# Substitutions in a minibinder against a Streptomyces Fic family toxin

The target was the toxin component of a Fic family toxin-antitoxin system from Streptomyces, or possibly one domain of it.

Target sequence: MDLTIDLPWLLELARTQLGDPDVTDWGALEAARARHCFRVMDGLIYDQPHHRAAALFHSLCRVPALEHSNALFGITVAAGYLHASGRTARFTAKEAADLAEQVTAGDVDIRALADTLKEWTERA

Starting binder sequence: MNLVEEFKEAIRKNKSKEEAKPLLEFAEEYRKKYDSEEYFEEYSEYLKEFEEYGGGGYPPFFSIRFIAFLMLAFFYDELKELYEEMENE

All structures and binding outcomes described here were predicted by computation, and none came from an assay.

## K13F, Y39L, L47Q and E78Q

In the starting binder, the initial reference, Y39 hydrogen-bonded to target H83 and E78 lay against target A93. K13 grazed target G19, and L47 grazed target M1, H83 and A84.

When these substitutions were introduced, the predicted complex was weaker, and the reference stood. The variant could not be placed reliably on the target, leaving the cause unresolved.

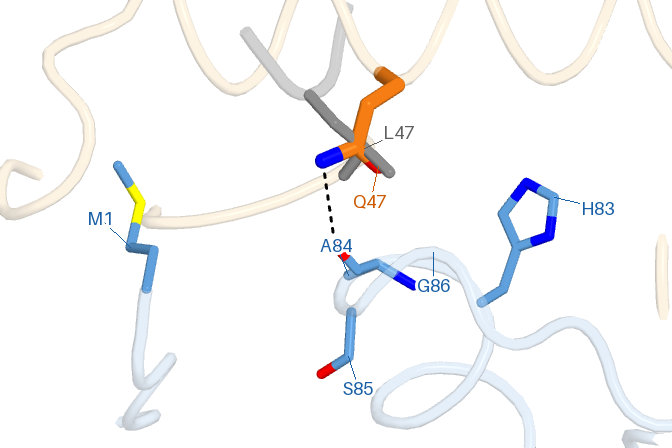
L47Q near target M1, H83 and A84, with the old side chain in gray, the new one in orange and target residues in blue. Only one of the repeated predictions is pictured each time, with dashes for its possible hydrogen bonds; only those that persist from model to model count as bonds in the text.

## F7L, A10L, Y30A and F75W

Binder F7 and F75 both touched target L72, and F75 also reached target A93. A10 rested on target L18, while Y30 brushed target H83.

The set appeared detrimental to predicted binding and was dropped. No dependable pose emerged. Resizing both phenylalanines around target L72 may have spoiled their fit, although the other changes could equally have been responsible.

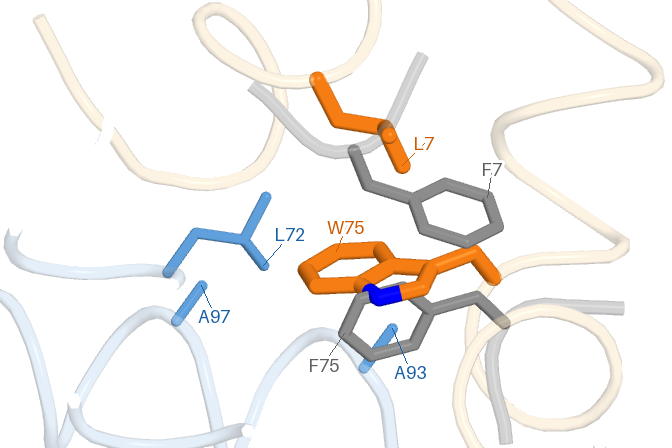
F75W and F7L beside target L72, A93 and A97.

## F7M, P59E, L70F and F75Y

Binder F7 and F75 again started from their shared contact with target L72. P59, in a loop, touched target L3, and L70 touched target H83.

For modelled binding, the combination was harmful, and it was not retained. Its pose was uncertain. A new charge and hydroxyl at largely nonpolar contacts might have been costly, since polar groups shed water on burial and need replacement partners.

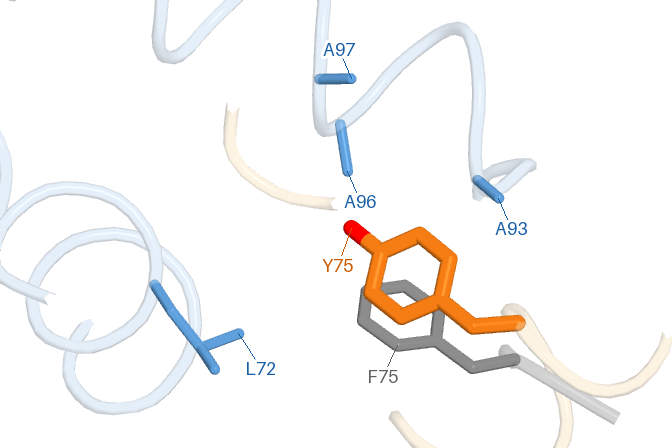
F75Y near target L72, A93, A96 and A97.

## V4I and M71I

Binder V4, in the first helix, only just reached target A93. M71, in the fourth, packed against target T76 and F91.

With both isoleucines introduced, the predicted complex was about as tight as before, so the reference was unchanged. I4 contacted target A93 and A97, whereas I71 kept T76 but lost F91. Binder F66 also gained a contact with target H83. Small gains and losses may have cancelled.

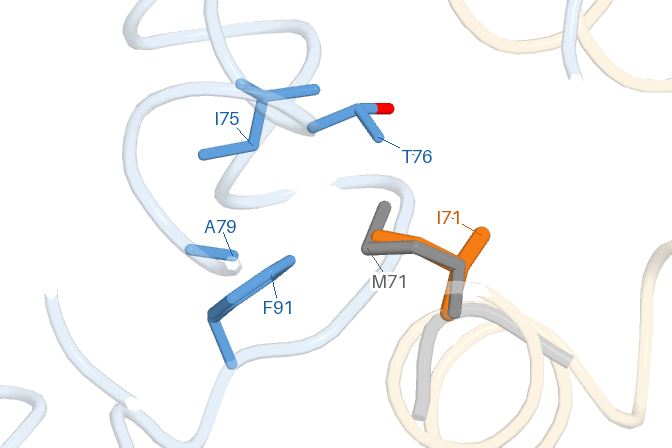
M71I among target I75, T76, A79 and F91.

## Y43L, L47I, A68H and F74Y

Binder Y43 hydrogen-bonded to the backbone of target H83 and A84, which L47 touched only lightly. A68 met target Q17, and F74 lay along the target loop at A89, R90 and F91.

These substitutions appeared beneficial to predicted binding, and the variant became the reference. Y74 kept the contacts with target R90 and F91 and added a hydrogen bond to the A89 backbone. Binder H68 still met target Q17, but L43 and I47 made no persistent contact, and L70 drew back from target H83. A hydroxyl satisfying an exposed loop backbone was a plausible source of the gain, though it was not tested alone.

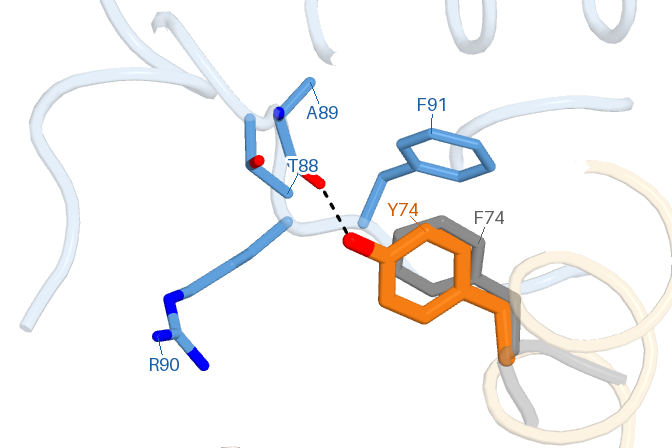
F74Y against target T88, A89, R90 and F91.

## E6Y and Y74V

Binder E6 packed against target S69 and L72 and hydrogen-bonded to the L72 backbone. Y74 held its recently formed bond to target A89.

For predicted binding, this pair was harmful and was set aside. Y6 touched target H68 and S69, and V74 touched target F91 and T92, but neither retained its predecessor's hydrogen bond. Binder Y34 picked up a bond to the target A89 backbone, while binder L3 lost target A96. The two forfeited hydrogen bonds probably contributed.

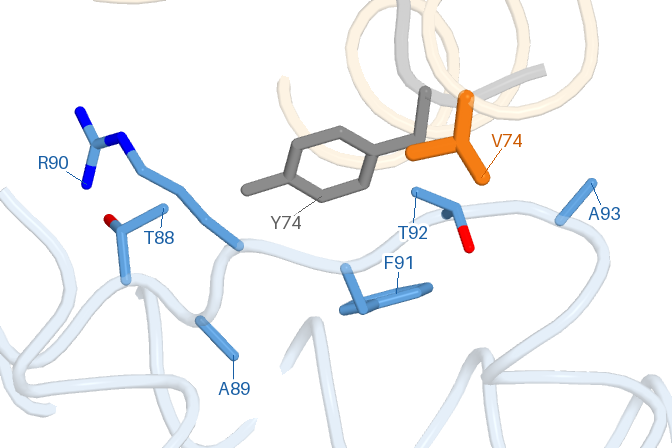
Y74V beside the target segment from T88 to A93.

## L70F and Y74K

Binder L70 skimmed target H83 and T88, close to where Y74 engaged target A89, R90 and F91.

When both were replaced, the modelled complex was much weaker, and neither change was kept. No reliable pose was found. Lysine would have removed the ring and brought positive charge near target R90, but the bulkier F70 could also have interfered.

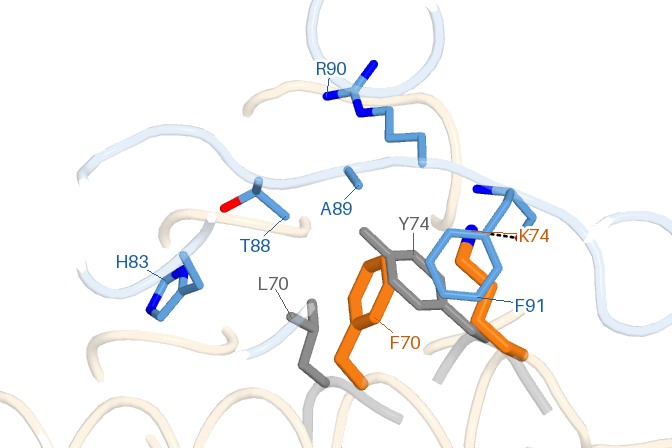
Y74K and L70F near target H83 and the T88 to F91 loop.

## E6R, A10F, K13I and D35Q

Binder E6 bonded to the backbone of target L72, A10 touched target L18, and D35 formed a salt bridge with target R90. K13 had no lasting contact.

The substitutions appeared strongly detrimental to predicted binding and were discarded. The pose was unresolved. Removing two carboxylates that had polar partners, and putting a ring where a methyl group had sufficed, were both possible causes.

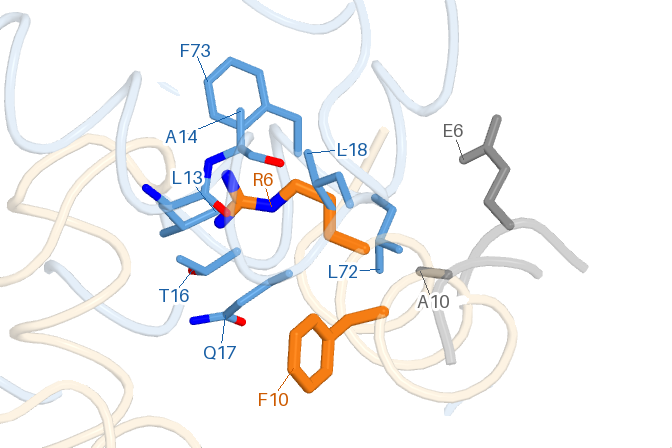
E6R and A10F near target Q17, L18 and L72, with the variant laid onto the reference pose.

## L70A and Y74W

Binder L70 made only glancing contact with target H83 and T88, while Y74 both packed and hydrogen-bonded at the neighboring target loop.

For computed binding, the pair was very harmful, and the reference remained. The variant had no trustworthy placement. Tryptophan, though aromatic, could not have reproduced the position of the tyrosine hydroxyl, and alanine may have left a cavity.

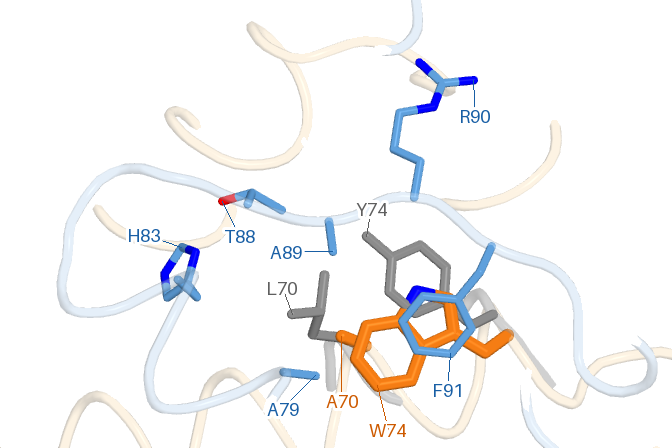
Y74W and L70A near target A79, H83, A89 and F91.

## F40V and F75L

Binder F40, in the third helix, had no regular contact with the target. F75 rested on target A93.

With these smaller side chains, the predicted complex was far weaker, and they were not adopted. No convincing pose was obtained. F75L was the more direct suspect because it altered an interface residue.

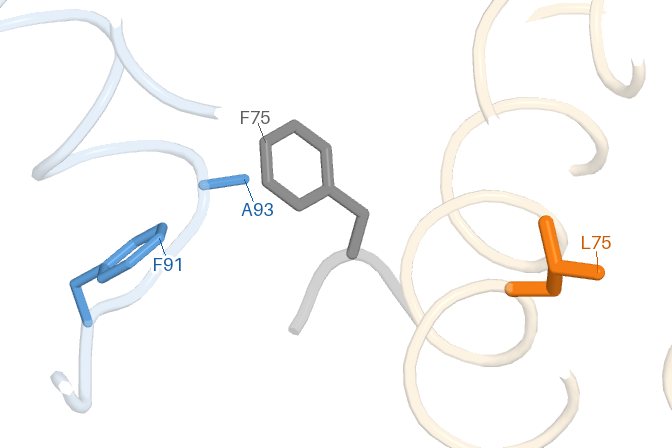
F75L near target F91 and A93, with the variant superimposed on the reference pose.

## F62V and F75L

Here the substitution of binder F75, which touched target A93, was paired with one at F62, which had no stable target contact.

This pair appeared highly detrimental to modelled binding and was also dropped. The pose was again uncertain. Two large losses sharing F75L suggested that leucine could not replace the ring, although either accompanying valine might have disturbed the binder's own packing.

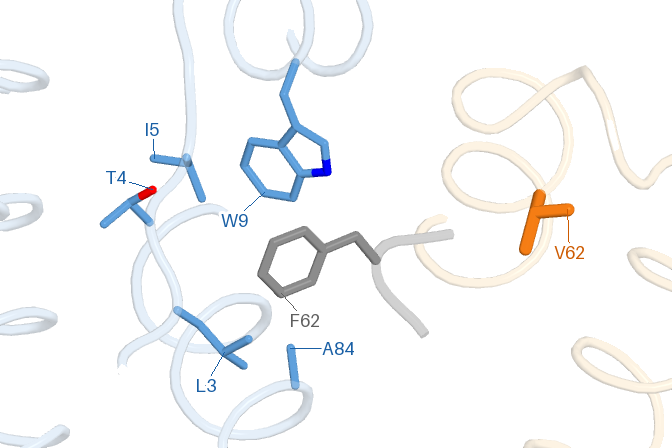
F62V near target L3, W9 and A84, with the variant overlaid on the reference pose.

## A10G and E78K

Binder A10 contacted target L18, and E78, in the fourth helix, contacted target A93.

For predicted binding, these changes were very harmful and were not carried forward. No pose was secure enough to interpret. Glycine removes a packing methyl group and tends to destabilize helices, but its effect could not be separated from the charge reversal.

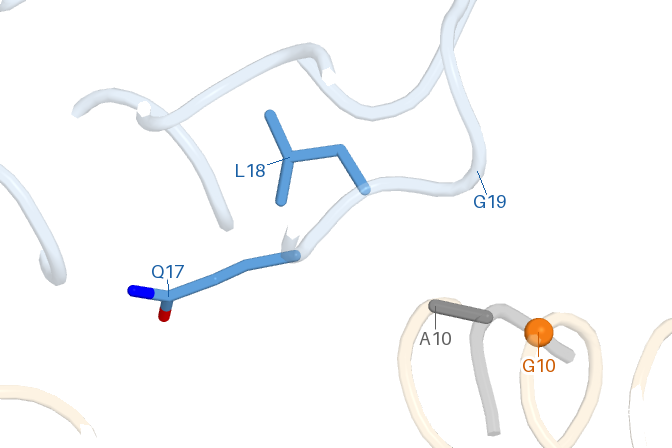
A10G beside target Q17, L18 and G19, with the variant placed on the reference pose.

## L3F and F75Y

Binder L3 sat in a nonpolar patch formed by target A71, L72, I75, A96 and A97. F75 lay nearby on target A93.

When both were enlarged, the computed complex was much weaker, and the reference stood. The variant lacked a credible pose. The patch may have been too snug for phenylalanine, or the added hydroxyl may have found no partner.

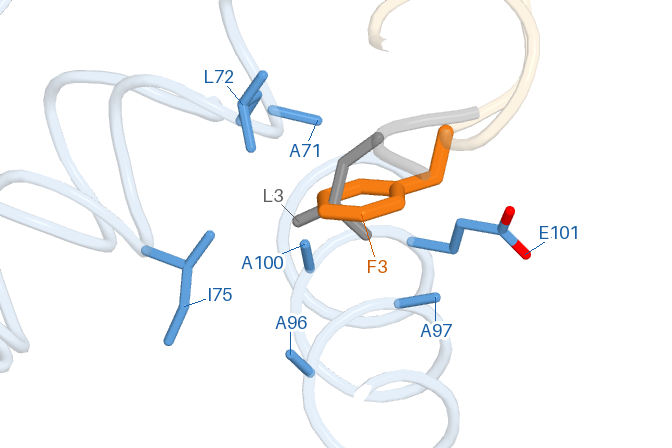
L3F among target A71, L72, I75, A96 and A97.

## F40D and L70M

Binder F40 made no sustained target contact, and L70 only brushed target H83 and T88.

The pair appeared beneficial to predicted binding and gave a new reference. M70 reached target A79, while D40 showed no consistent contact. A flexible, unbranched methionine may have fitted where the earlier phenylalanine and alanine did not, though none was tested alone. Any contribution from D40 was not evident in the contacts.

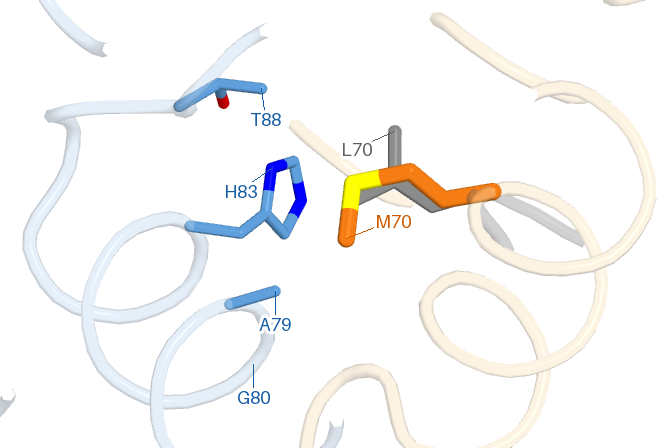
L70M near target A79, G80, H83 and T88.

## V4I and Y34I

Binder V4 now packed against target A93. Y34 lay on target T88 and R90 and shared a backbone hydrogen bond with R90.

For modelled binding, the pair was beneficial, and it entered the reference. I4 extended to target A97 as well as A93. I34 gave up the ring's packing but kept the backbone bond. Better coverage of the two alanines may have helped, but V4I had brought no net gain alongside M71I, so the credit remained uncertain.

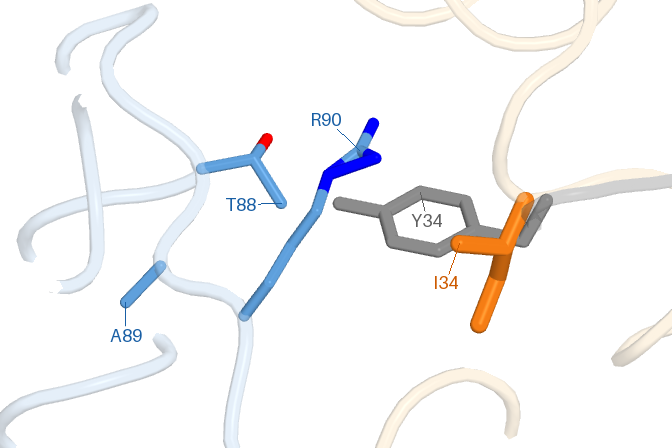
Y34I beside target T88, A89 and R90.

## P60R and M71I

Binder P60, in a loop, had no persistent target contact, and M71 touched target F91.

When these substitutions were introduced, the predicted complex was essentially no different, and they were not kept. R60 found no regular partner, I71 retained target F91, and binder E6 gained a bond to the target A71 backbone. This second neutral result with M71I suggested that position 71 accepted either nonpolar side chain.

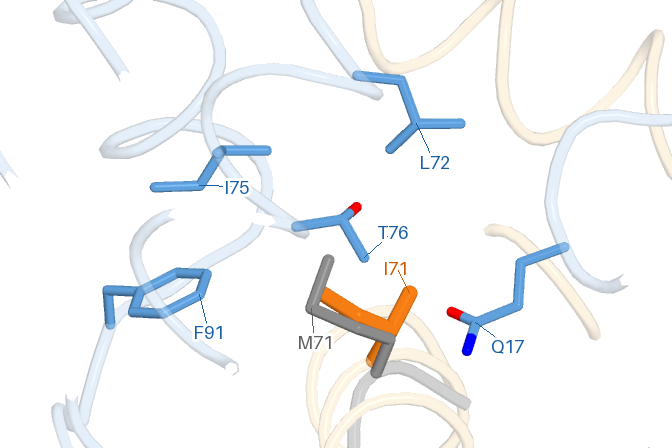
M71I near target L72, I75, T76 and F91.

## I4Y, E6R, I64K and Y74F

Binder I4 covered target A93 and A97, while E6 and Y74 bonded to the backbone of target L72 and A89, respectively. I64 packed against target W9, E12 and L13 and shared a backbone hydrogen bond with target Q17.

The set appeared severely detrimental to predicted binding and was dropped. No reliable pose remained. A lysine against target W9 and L13 may have been costly, as may E6R. Loss of the hydroxyl alone seemed an insufficient explanation, since the starting binder had carried F74.

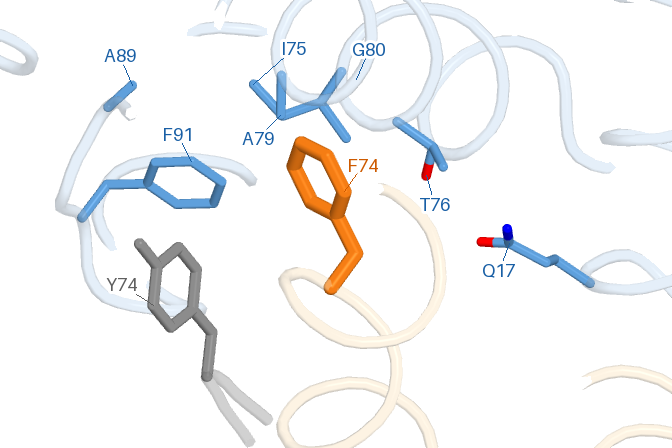
Y74F near target T76, A79, A89 and F91, with the variant laid onto the reference pose.

## F50Y and F66A

Binder F50 touched target L3, and F66 touched target H83.

For computed binding, the pair was largely inconsequential, and the reference was retained. Y50 preserved the contact with target L3, whereas A66 scarcely reached H83. The ring at position 66 therefore seemed dispensable, unless Y50 compensated for its loss.

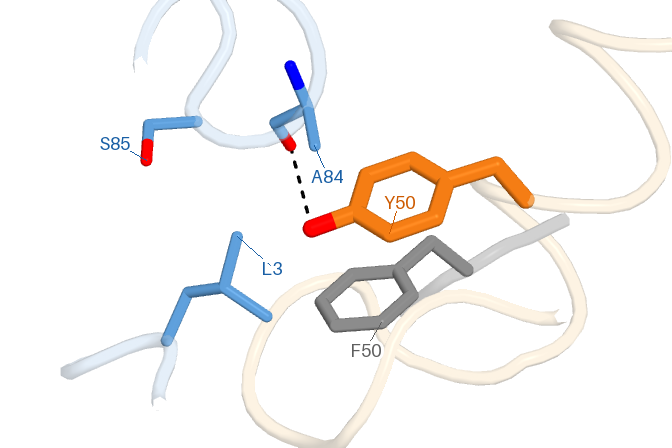
F50Y near target L3, A84 and S85, with the reference binder laid onto the new pose.

## Y39V and S63L

Both original binder residues made hydrogen bonds, Y39 to target H83 and S63 to target W9.

When both were replaced, the predicted complex was far tighter, and the variant became the reference. L63 packed against target A84, while V39 only grazed target T88 and R90. Binder D40 now hydrogen-bonded to target T88 and formed a salt bridge with R90, and L43 met target R87. Lost were the salt bridge from binder D35, the backbone bond from I64 and the packing of Y74 on target R90.

The smaller valine may have let the third helix settle against the target loop, while leucine added nonpolar contact. Neither change was isolated, and Y39L had belonged to a variant predicted to be weaker, so removing the tyrosine did not guarantee a gain.

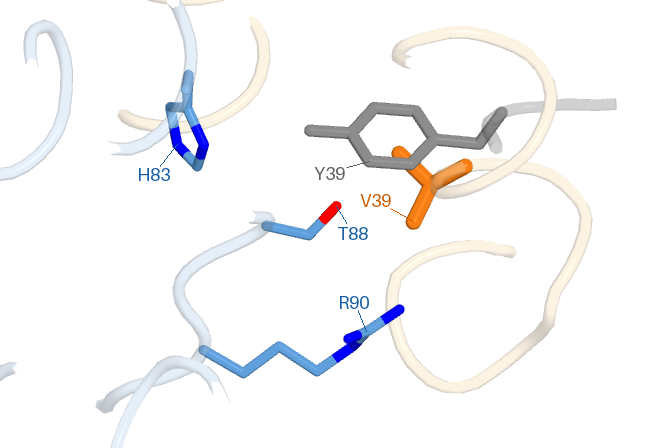
Y39V near target H83, T88 and R90.

## The resulting design

The Y39V and S63L variant was the best overall, with a confidently modelled interface and much stronger predicted binding than the start. It also carried V4I, Y34I, F40D, Y43L, L47I, A68H, L70M and F74Y.

Final binder sequence: MNLIEEFKEAIRKNKSKEEAKPLLEFAEEYRKKIDSEEVDEELSEYIKEFEEYGGGGYPPFFLIRFIHFMMLAYFYDELKELYEEMENE

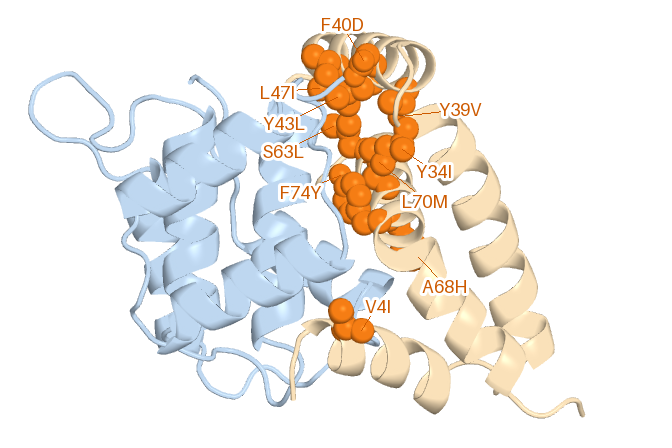
The final complex, with the target in pale blue, the binder in pale orange and side chains that differ from the start as orange spheres.

## What the predictions favored at this target

The predictions favored closely fitted nonpolar side chains on the target's helices. Binder L3 and I4 covered the patch around target L72, A96 and A97, with F75 on target A93 and the small A10 on target L18. Binder I64 and I67 covered target L13, L63 met target A84, and M70 lay on target H83. Position 71 tolerated methionine or isoleucine.

Polar groups were favored where they had defined partners. Binder E6 bonded to the backbone of target A71 and L72, and Y74 to target H83 and the A89 backbone. D40 paired with target T88 and R90 in the design with valine at position 39, and I34 shared a backbone bond with R90.

The predictions disfavored variants that replaced binder E6, A10, Y74 or F75, enlarged L3, put lysine at position 64, or put phenylalanine or alanine at position 70. Because every variant combined substitutions, these preferences were inferences, best supported where a pattern recurred.